The target was a PaaI family thioesterase from Nonomuraea.

Target sequence: MDPDQGTIEVAFEASDRFTNPVGVIQGGFLAAMLDDTLGPALVATLPAGQFAPTLDLHVQFLRPARPGRLVGRGRVVRRGRQVCFMSGELLGPDGEPVAVATATAHIQSIGP

Starting nanobody (both chains numbered sequentially, without an antibody scheme): QVKLQESGGGLVQPGGSLRLSCASSVPISSLNWMGWYRQAPGKQRELVAGIRSSGIIMYADSVKGRFTISRDDAKNTVFLQMNSLTTEDTAVYYCNAGLLDGGTLNPYWGQGTQVTVSS

This is the structural model for those sequences.
């Protein structure tokens, strides 16, 4: 992980309890993994007392994903004063991309 | 209002182990995500590990194989077992949590617990 550039690489352990009956991980769980990748990439760039809830997460599902070890890679594309743009990808156990995402977050302060 | 309290930090020698706990004022079954970040002096805060209510577990690459996150819903507590510690693990460790809200991280943070790895 490179917190100075707002990048992240994280691993997920996905069991078969996340699958549909044909053994493919349901898209909602893949989206959650991407959200879990992009959020911490942004948090690493924020000063104490700030947080940034996600306003949107747009996910494209590229290939079926099977249980096993998945890897999320994410980065902050642009951090403005109030809005942050992020992008990321989720790699399946074979190392191939199974989903990609973009996201927008609203930078807020924890109130007085 | 979610209040989080960390415990279990301390001084440990390289190669040693510590177990951090994060107690929640609300049932952790009602939280979408709980996790651990750490911040060393002069450095940015970084993710260590996280667990979702769905059972999805994640680890930063820097701690893979050495740290284990787990939850005990009956105790309203999330744990971080830290093994094979090195001086690079020295930091304040913060518990973080979010409510179920469709994928948005929530801003609940504990006050932090110091972990110091030195001989």
């Amino acid at each position: 992980m490179d917190p100075d550039q707002g990048t992240i690489e994280v691993a997920f352990e996905a069991s078969d309890r996340f699958t549909n009956p044909v053994g493919v991980i349901q898209g909602g769980f893949l989206a959650a993994m991407l959200d879990d990748t992009l959020g911490p990439a942004l948090v690493a760039t924020l000063p104490a007392g700030q947080f940034a809830p996600t306003l949107d997460l747009h996910v494209q599902f590229l290939r079926p994903a099977r249980p096993g070890r998945l890897v999320g890679r994410g980065r902050v594309v642009r951090r403005g004063r109030q809005v942050c743009f992020m992008s990321g990808e989720l790699l399946g156990p074979d190392g191939e991309p199974v989903a990609v995402a973009t996201a927008t977050a609203h930078i807020q302060s924890i109130g007085p | 209002q979610v209040k989080l309290q960390e415990s279990g930090g301390g001084l440990v020698q390289p190669g040693g182990s510590l177990r951090l706990s994060c107690a929640s004022s609300v049932p952790i079954s009602s939280l979408n995500w709980m996790g651990w970040y750490r911040q060393a002096p002069g450095k940015q805060r970084e993710l260590v590990a996280g667990i979702r209510s769905s059972g999805i577990i994640m680890y930063a690459d820097s701690v893979k194989g050495r740290f284990t996150i787990s939850r005990d819903d009956a105790k309203n507590t999330v744990f971080l077992q830290m093994n094979s510690l090195t001086t690079e693990d020295t930091a304040v460790y913060y518990c973080n949590a979010g409510l179920l809200d469709g994928g948005t991280l929530n801003p609940y943070w504990g006050q932090g617990t110091q972990v110091t790895v030195s001989s």

All structures and binding outcomes here are computational estimates, and none has been measured.

The first trial, W33R/S54Y/M58F/L100R, made the modelled interaction stronger. In CDR1, Trp33 had only grazed the target's Asp36, whereas Arg33 formed salt bridges with both Asp35 and Asp36. In CDR2, Tyr54 lay against the target's Phe29, which serine had hardly reached, and Phe58 took over methionine's contacts with Val10, Phe12 and Asp36. Arg100 in CDR3, like the leucine before it, made no lasting contact. Better charge pairing and aromatic packing are plausible explanations, but no single replacement can take the credit. All four carried forward into the new incumbent.

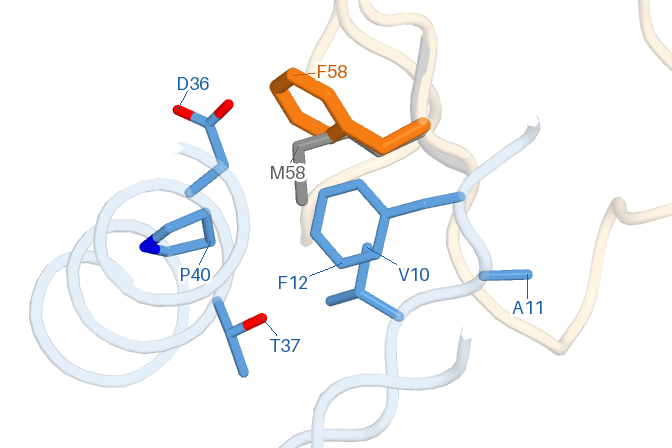
M58F beside the target's Val10, Phe12, Asp36 and Pro40, with the old side chain in gray, the new one in orange and target residues in blue. Each close-up shows one of several predicted models, with close polar atoms joined by dashes; the discussion ignores those that don't recur across predictions.

With P107A, predicted affinity decreased. This CDR3 position rested on the target's Phe51 as either proline or alanine, so the contacts don't explain the drop. Proline's ring restricts the backbone and may have helped hold the loop in shape. Pro107 stayed.

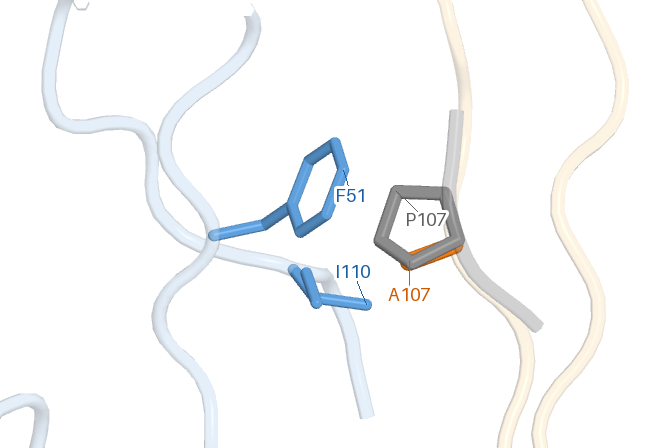
P107A with the target's Phe51 and Ile110.

R52Y ranked far below the incumbent. The nanobody's Arg52, in CDR2, had lain against the target's Ala32 and Asp36 and formed salt bridges with Asp35 and Asp36. The tyrosine variant could not be placed reliably on the target, perhaps because a neutral ring offers those carboxylates no countercharge.

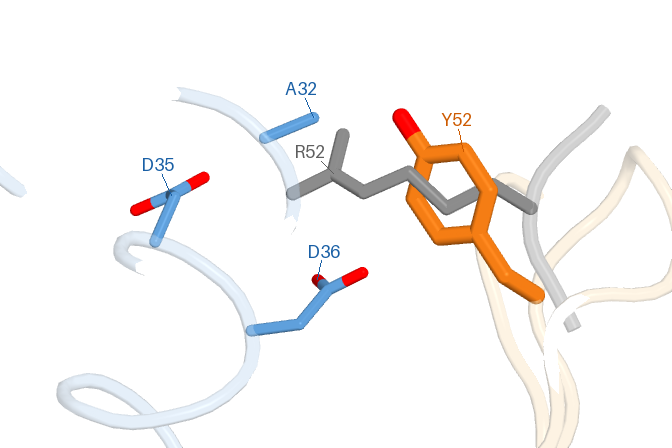
R52Y near the target's Ala32, Asp35 and Asp36.

R52H was also much less likely to bind, by the model, and its binding position was uncertain. Histidine is shorter than arginine and mostly uncharged at neutral pH, which would make it a poor partner for the target's two aspartates. Arg52 was retained.

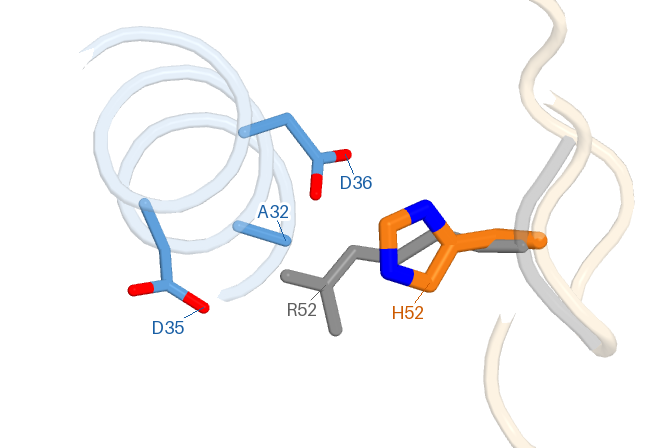
R52H alongside the target's Ala32, Asp35 and Asp36.

G55A left predicted affinity about unchanged. In CDR2, alanine's methyl group met the target's Phe18, which glycine had only brushed, and new contacts appeared at the nanobody's Arg45 and Leu105. However, Tyr54 came off the target's Phe29, Ile56 left Met33, and Ile57 lost its backbone hydrogen bond to Glu13. Gains and losses may have cancelled, and the incumbent kept Gly55.

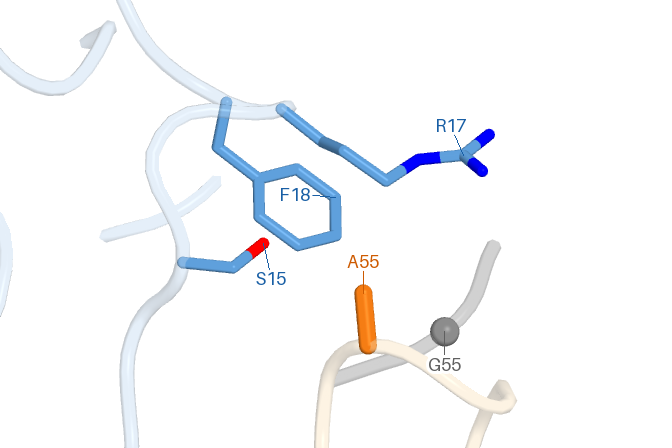
G55A with the target's Ser15, Arg17 and Phe18.

R33N/R52Y/I56T/Y59F was expected to be a much weaker binder. It removed both arginines facing the target's Asp35 and Asp36, and put a small polar threonine where Ile56 had nestled against Phe18, Phe29 and Met33. Tyr59 had bonded to the target's Ala11 through its backbone, which phenylalanine could in principle also do. No dependable arrangement emerged. R52Y alone had already caused a large drop, so this says little about the other three.

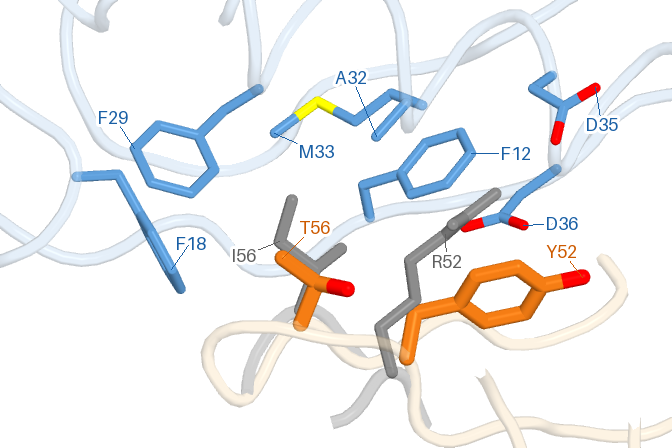
I56T and R52Y, with the variant laid onto the earlier design's pose, near the target's Phe12, Phe18, Phe29, Met33, Asp35 and Asp36.

R52Q sharply weakened the modelled interaction. Glutamine still touched the target's Asp36 and hydrogen-bonded to it, but the salt bridges and the Ala32 contact were gone. Elsewhere, the nanobody's Glu46 reached the target's Met1, and Lys64 lost its contact with Arg69. A neutral hydrogen bond was apparently no substitute for arginine's interactions.

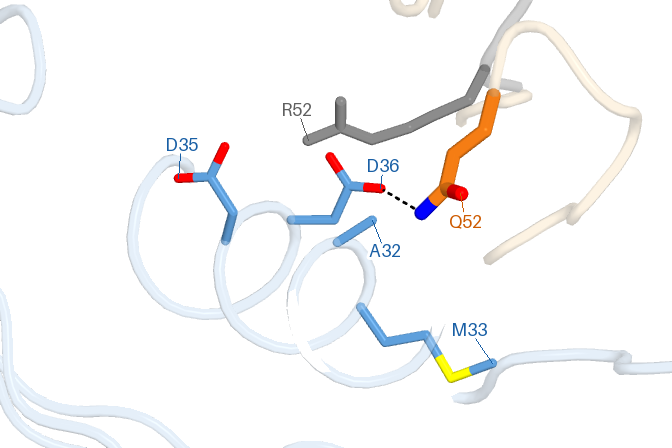
R52Q among the target's Ala32, Met33, Asp35 and Asp36.

Under R52K, predicted affinity fell steeply, and the model could not settle on a complex. Lysine preserves the positive charge, so charge alone seems insufficient. Arginine reaches farther, and its flat guanidinium group can donate hydrogen bonds in several directions, which probably suits the target's adjacent carboxylates.

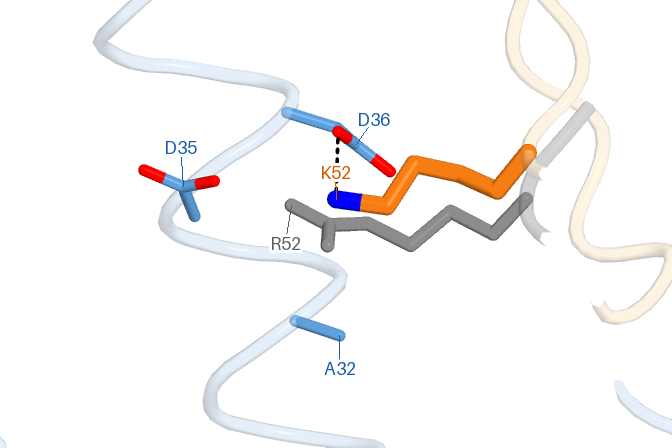
R52K close to the target's Ala32, Asp35 and Asp36.

G98E ranked higher than the incumbent. Neither glycine nor glutamate at this CDR3 position made a persistent contact with the target. Elsewhere, Tyr54 gained a hydrogen bond involving the backbone with the target's Arg17, while Gln44 and Ile57 lost their hydrogen bonds to Ala44 and Glu13, and Thr104 left Pro53. These shifts don't clearly explain the gain, though an indirect effect on loop shape is possible. Glu98 became part of the incumbent.

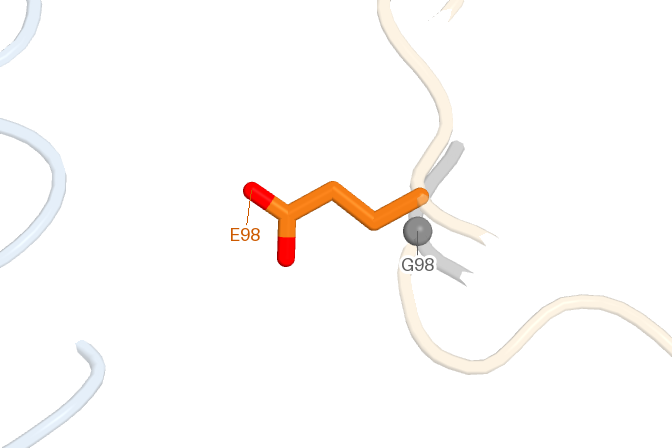
G98E, with no target residue close enough to be drawn.

N32D made no appreciable difference to the ranking. This CDR1 position had no stable contact with the target before or after, so the added negative charge presumably had little to attract or repel there. Asn32 remained.

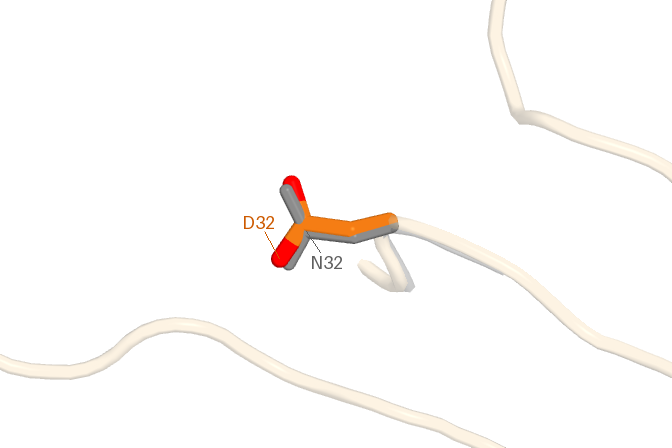
N32D, with no target residue near enough to show.

I57L lowered predicted affinity. Both side chains only skimmed the target's strand at Ala11, Phe12 and Glu13, but the neighbouring Ile56 lost its contact with Phe12. Beta-branched isoleucine favors an extended backbone more than leucine does, so it may have kept this stretch of CDR2 better aligned. The replacement was dropped.

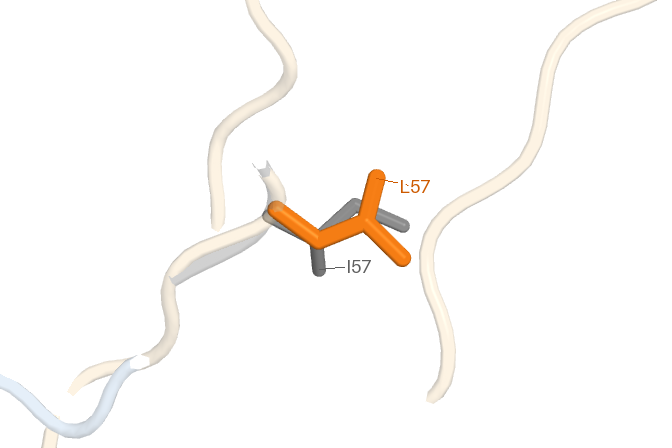
I57L, with no target residue within drawing range.

The modelled interaction got weaker with Y54S/F58M/T104L/P107S. Ser54 kept the hydrogen bond to the target's Arg17 but lost Phe29, and Met58 kept Phe12 and Asp36 but lost Val10. In CDR3, Leu104 gave up threonine's faint touch on the target's Phe51, while Ser107 held Phe51 but not Ile110. The framework also lost contacts with the target's Ile8, Glu9 and Ala11. Thinner hydrophobic packing is a reasonable reading, although the replacements cannot be judged separately. None was kept.

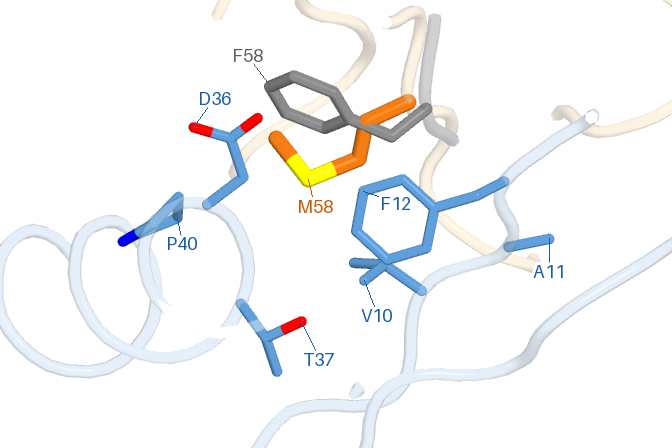
F58M beside the target's Val10, Phe12, Asp36 and Pro40.

F58R ranked much lower, with no trustworthy placement on the target. The nanobody's Phe58 had covered the target's Val10 and Phe12 as well as Asp36. Despite that nearby acid, the site appears to prefer a nonpolar surface, and burying a charge against valine and phenylalanine would be costly.

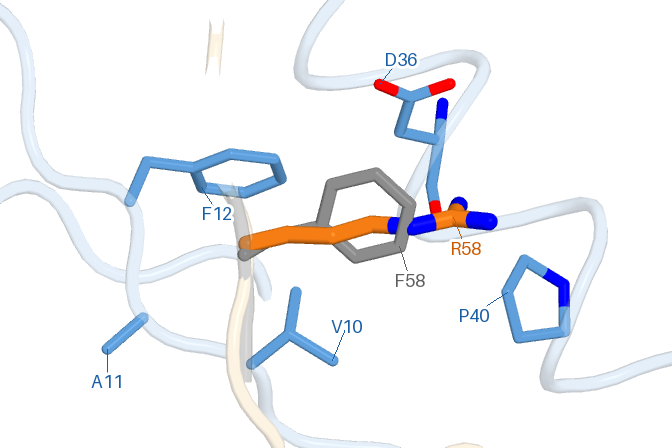
F58R near the target's Val10, Phe12, Asp36 and Pro40.

R52D/I56L/F58Y/Y59V was expected to be a weaker binder than the incumbent. Asp52 replaced the salt bridges with a like charge beside the target's Asp36. Leu56 kept Phe18 and Met33 but not Phe12 or Phe29, Tyr58 added Pro40 to phenylalanine's contacts, and Val59 preserved the backbone hydrogen bond to Ala11. Surprisingly, the drop was smaller than for any lone replacement of Arg52. The other changes may have compensated, but the contacts don't establish how. The incumbent stood.

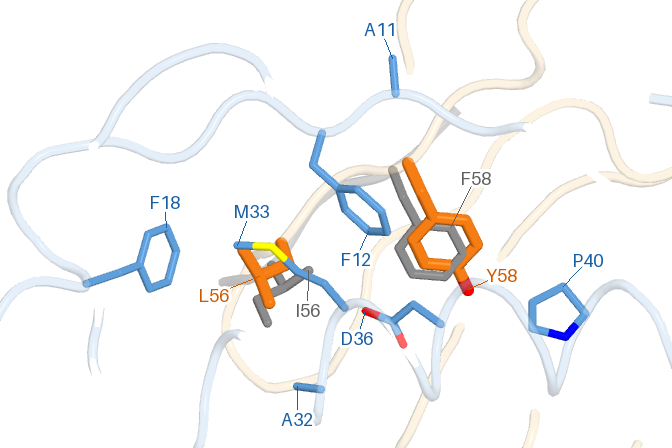
I56L and F58Y among the target's Phe12, Phe18, Met33, Asp36 and Pro40.

I56L on its own increased predicted affinity. Leucine stayed against the target's Phe12, Phe18 and Met33 and gave up Phe29. Meanwhile, Tyr54 gained contact with the target's Phe18, Ile57 recovered its backbone hydrogen bond to Glu13, and Gln44 again bonded to the backbone of Ala44. Moving the side chain's branch one carbon outward may have let CDR2 settle more comfortably on this hydrophobic patch. Leu56 was carried forward.

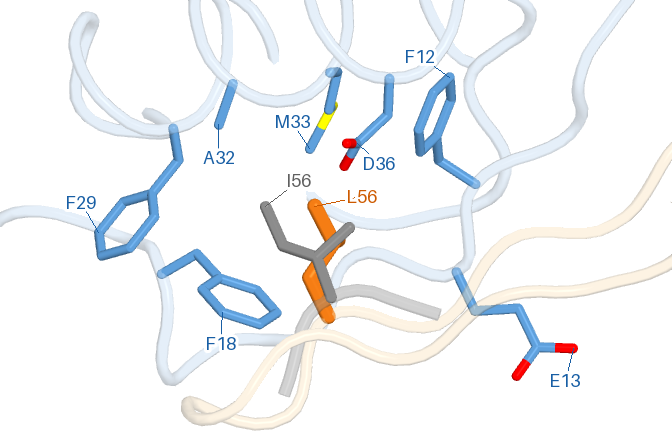
I56L with the target's Phe12, Phe18, Phe29 and Met33.

R52I/L56F/I57W/Y59S was far less likely to bind, by the model, and yielded no reliable complex. Isoleucine could not reproduce Arg52's salt bridges with the target's Asp35 and Asp36. Phe56 added bulk where leucine had met Phe12, Phe18 and Met33, while Trp57 and Ser59 altered the segment hydrogen-bonded to the target's Glu13 and Ala11. Losing Arg52 could account for the result, so the other replacements remain unresolved.

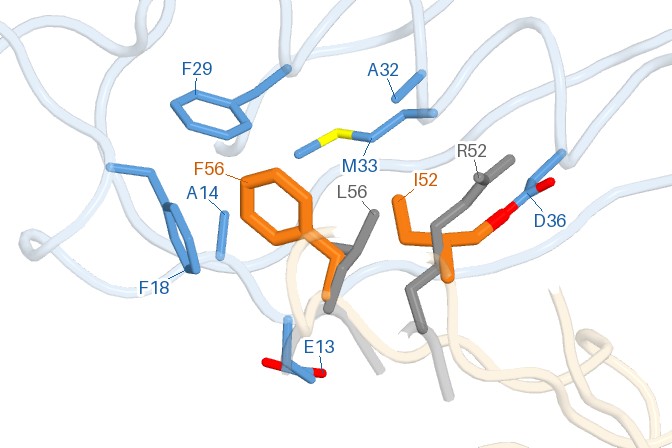
L56F and R52I near the target's Phe18, Phe29, Ala32, Met33 and Asp36.

The best design overall carried W33R/S54Y/I56L/M58F/G98E/L100R. It ranked far above the starting nanobody, and its interface was predicted with confidence.

Final sequence: QVKLQESGGGLVQPGGSLRLSCASSVPISSLNRMGWYRQAPGKQRELVAGIRSYGLIFYADSVKGRFTISRDDAKNTVFLQMNSLTTEDTAVYYCNAELRDGGTLNPYWGQGTQVTVSS

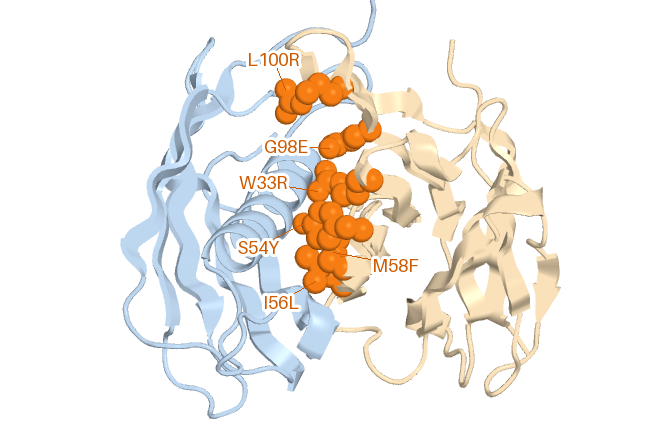
The whole final complex, with the target in pale blue, the nanobody in pale orange and side chains that differ from the start as orange spheres.

For this target, the predictions favor arginine at nanobody position 52, facing the helical Asp35 and Asp36. Every variant without it ranked lower, even the one with lysine. Arg33 also paired with the target's Asp36 in the final model, though its contribution was never isolated.

Around those salt bridges, the model favors hydrophobic packing from CDR2: leucine over isoleucine at 56, against the target's Phe12, Phe18 and Met33, and a nonpolar side chain such as phenylalanine at 58, over Val10 and Phe12. Tyr54 added contact with Phe18 and Phe29, but was only tested alongside other changes. Nanobody positions 57 and 59 bonded through their backbones to the target's strand at Glu13 and Ala11, with isoleucine preferred to leucine at 57.

In CDR3, the predictions favor Pro107, against the target's Phe51 and Ile110, and Glu98, despite its lack of direct contact. The framework's Tyr37, Leu47 and Trp109 covered the target's hydrophobic Ile8, Val10, Pro40 and Val43, but were never varied. By the model, the changes to avoid are replacing Arg52, putting arginine at 58, swapping Ile57 for leucine and giving up Pro107.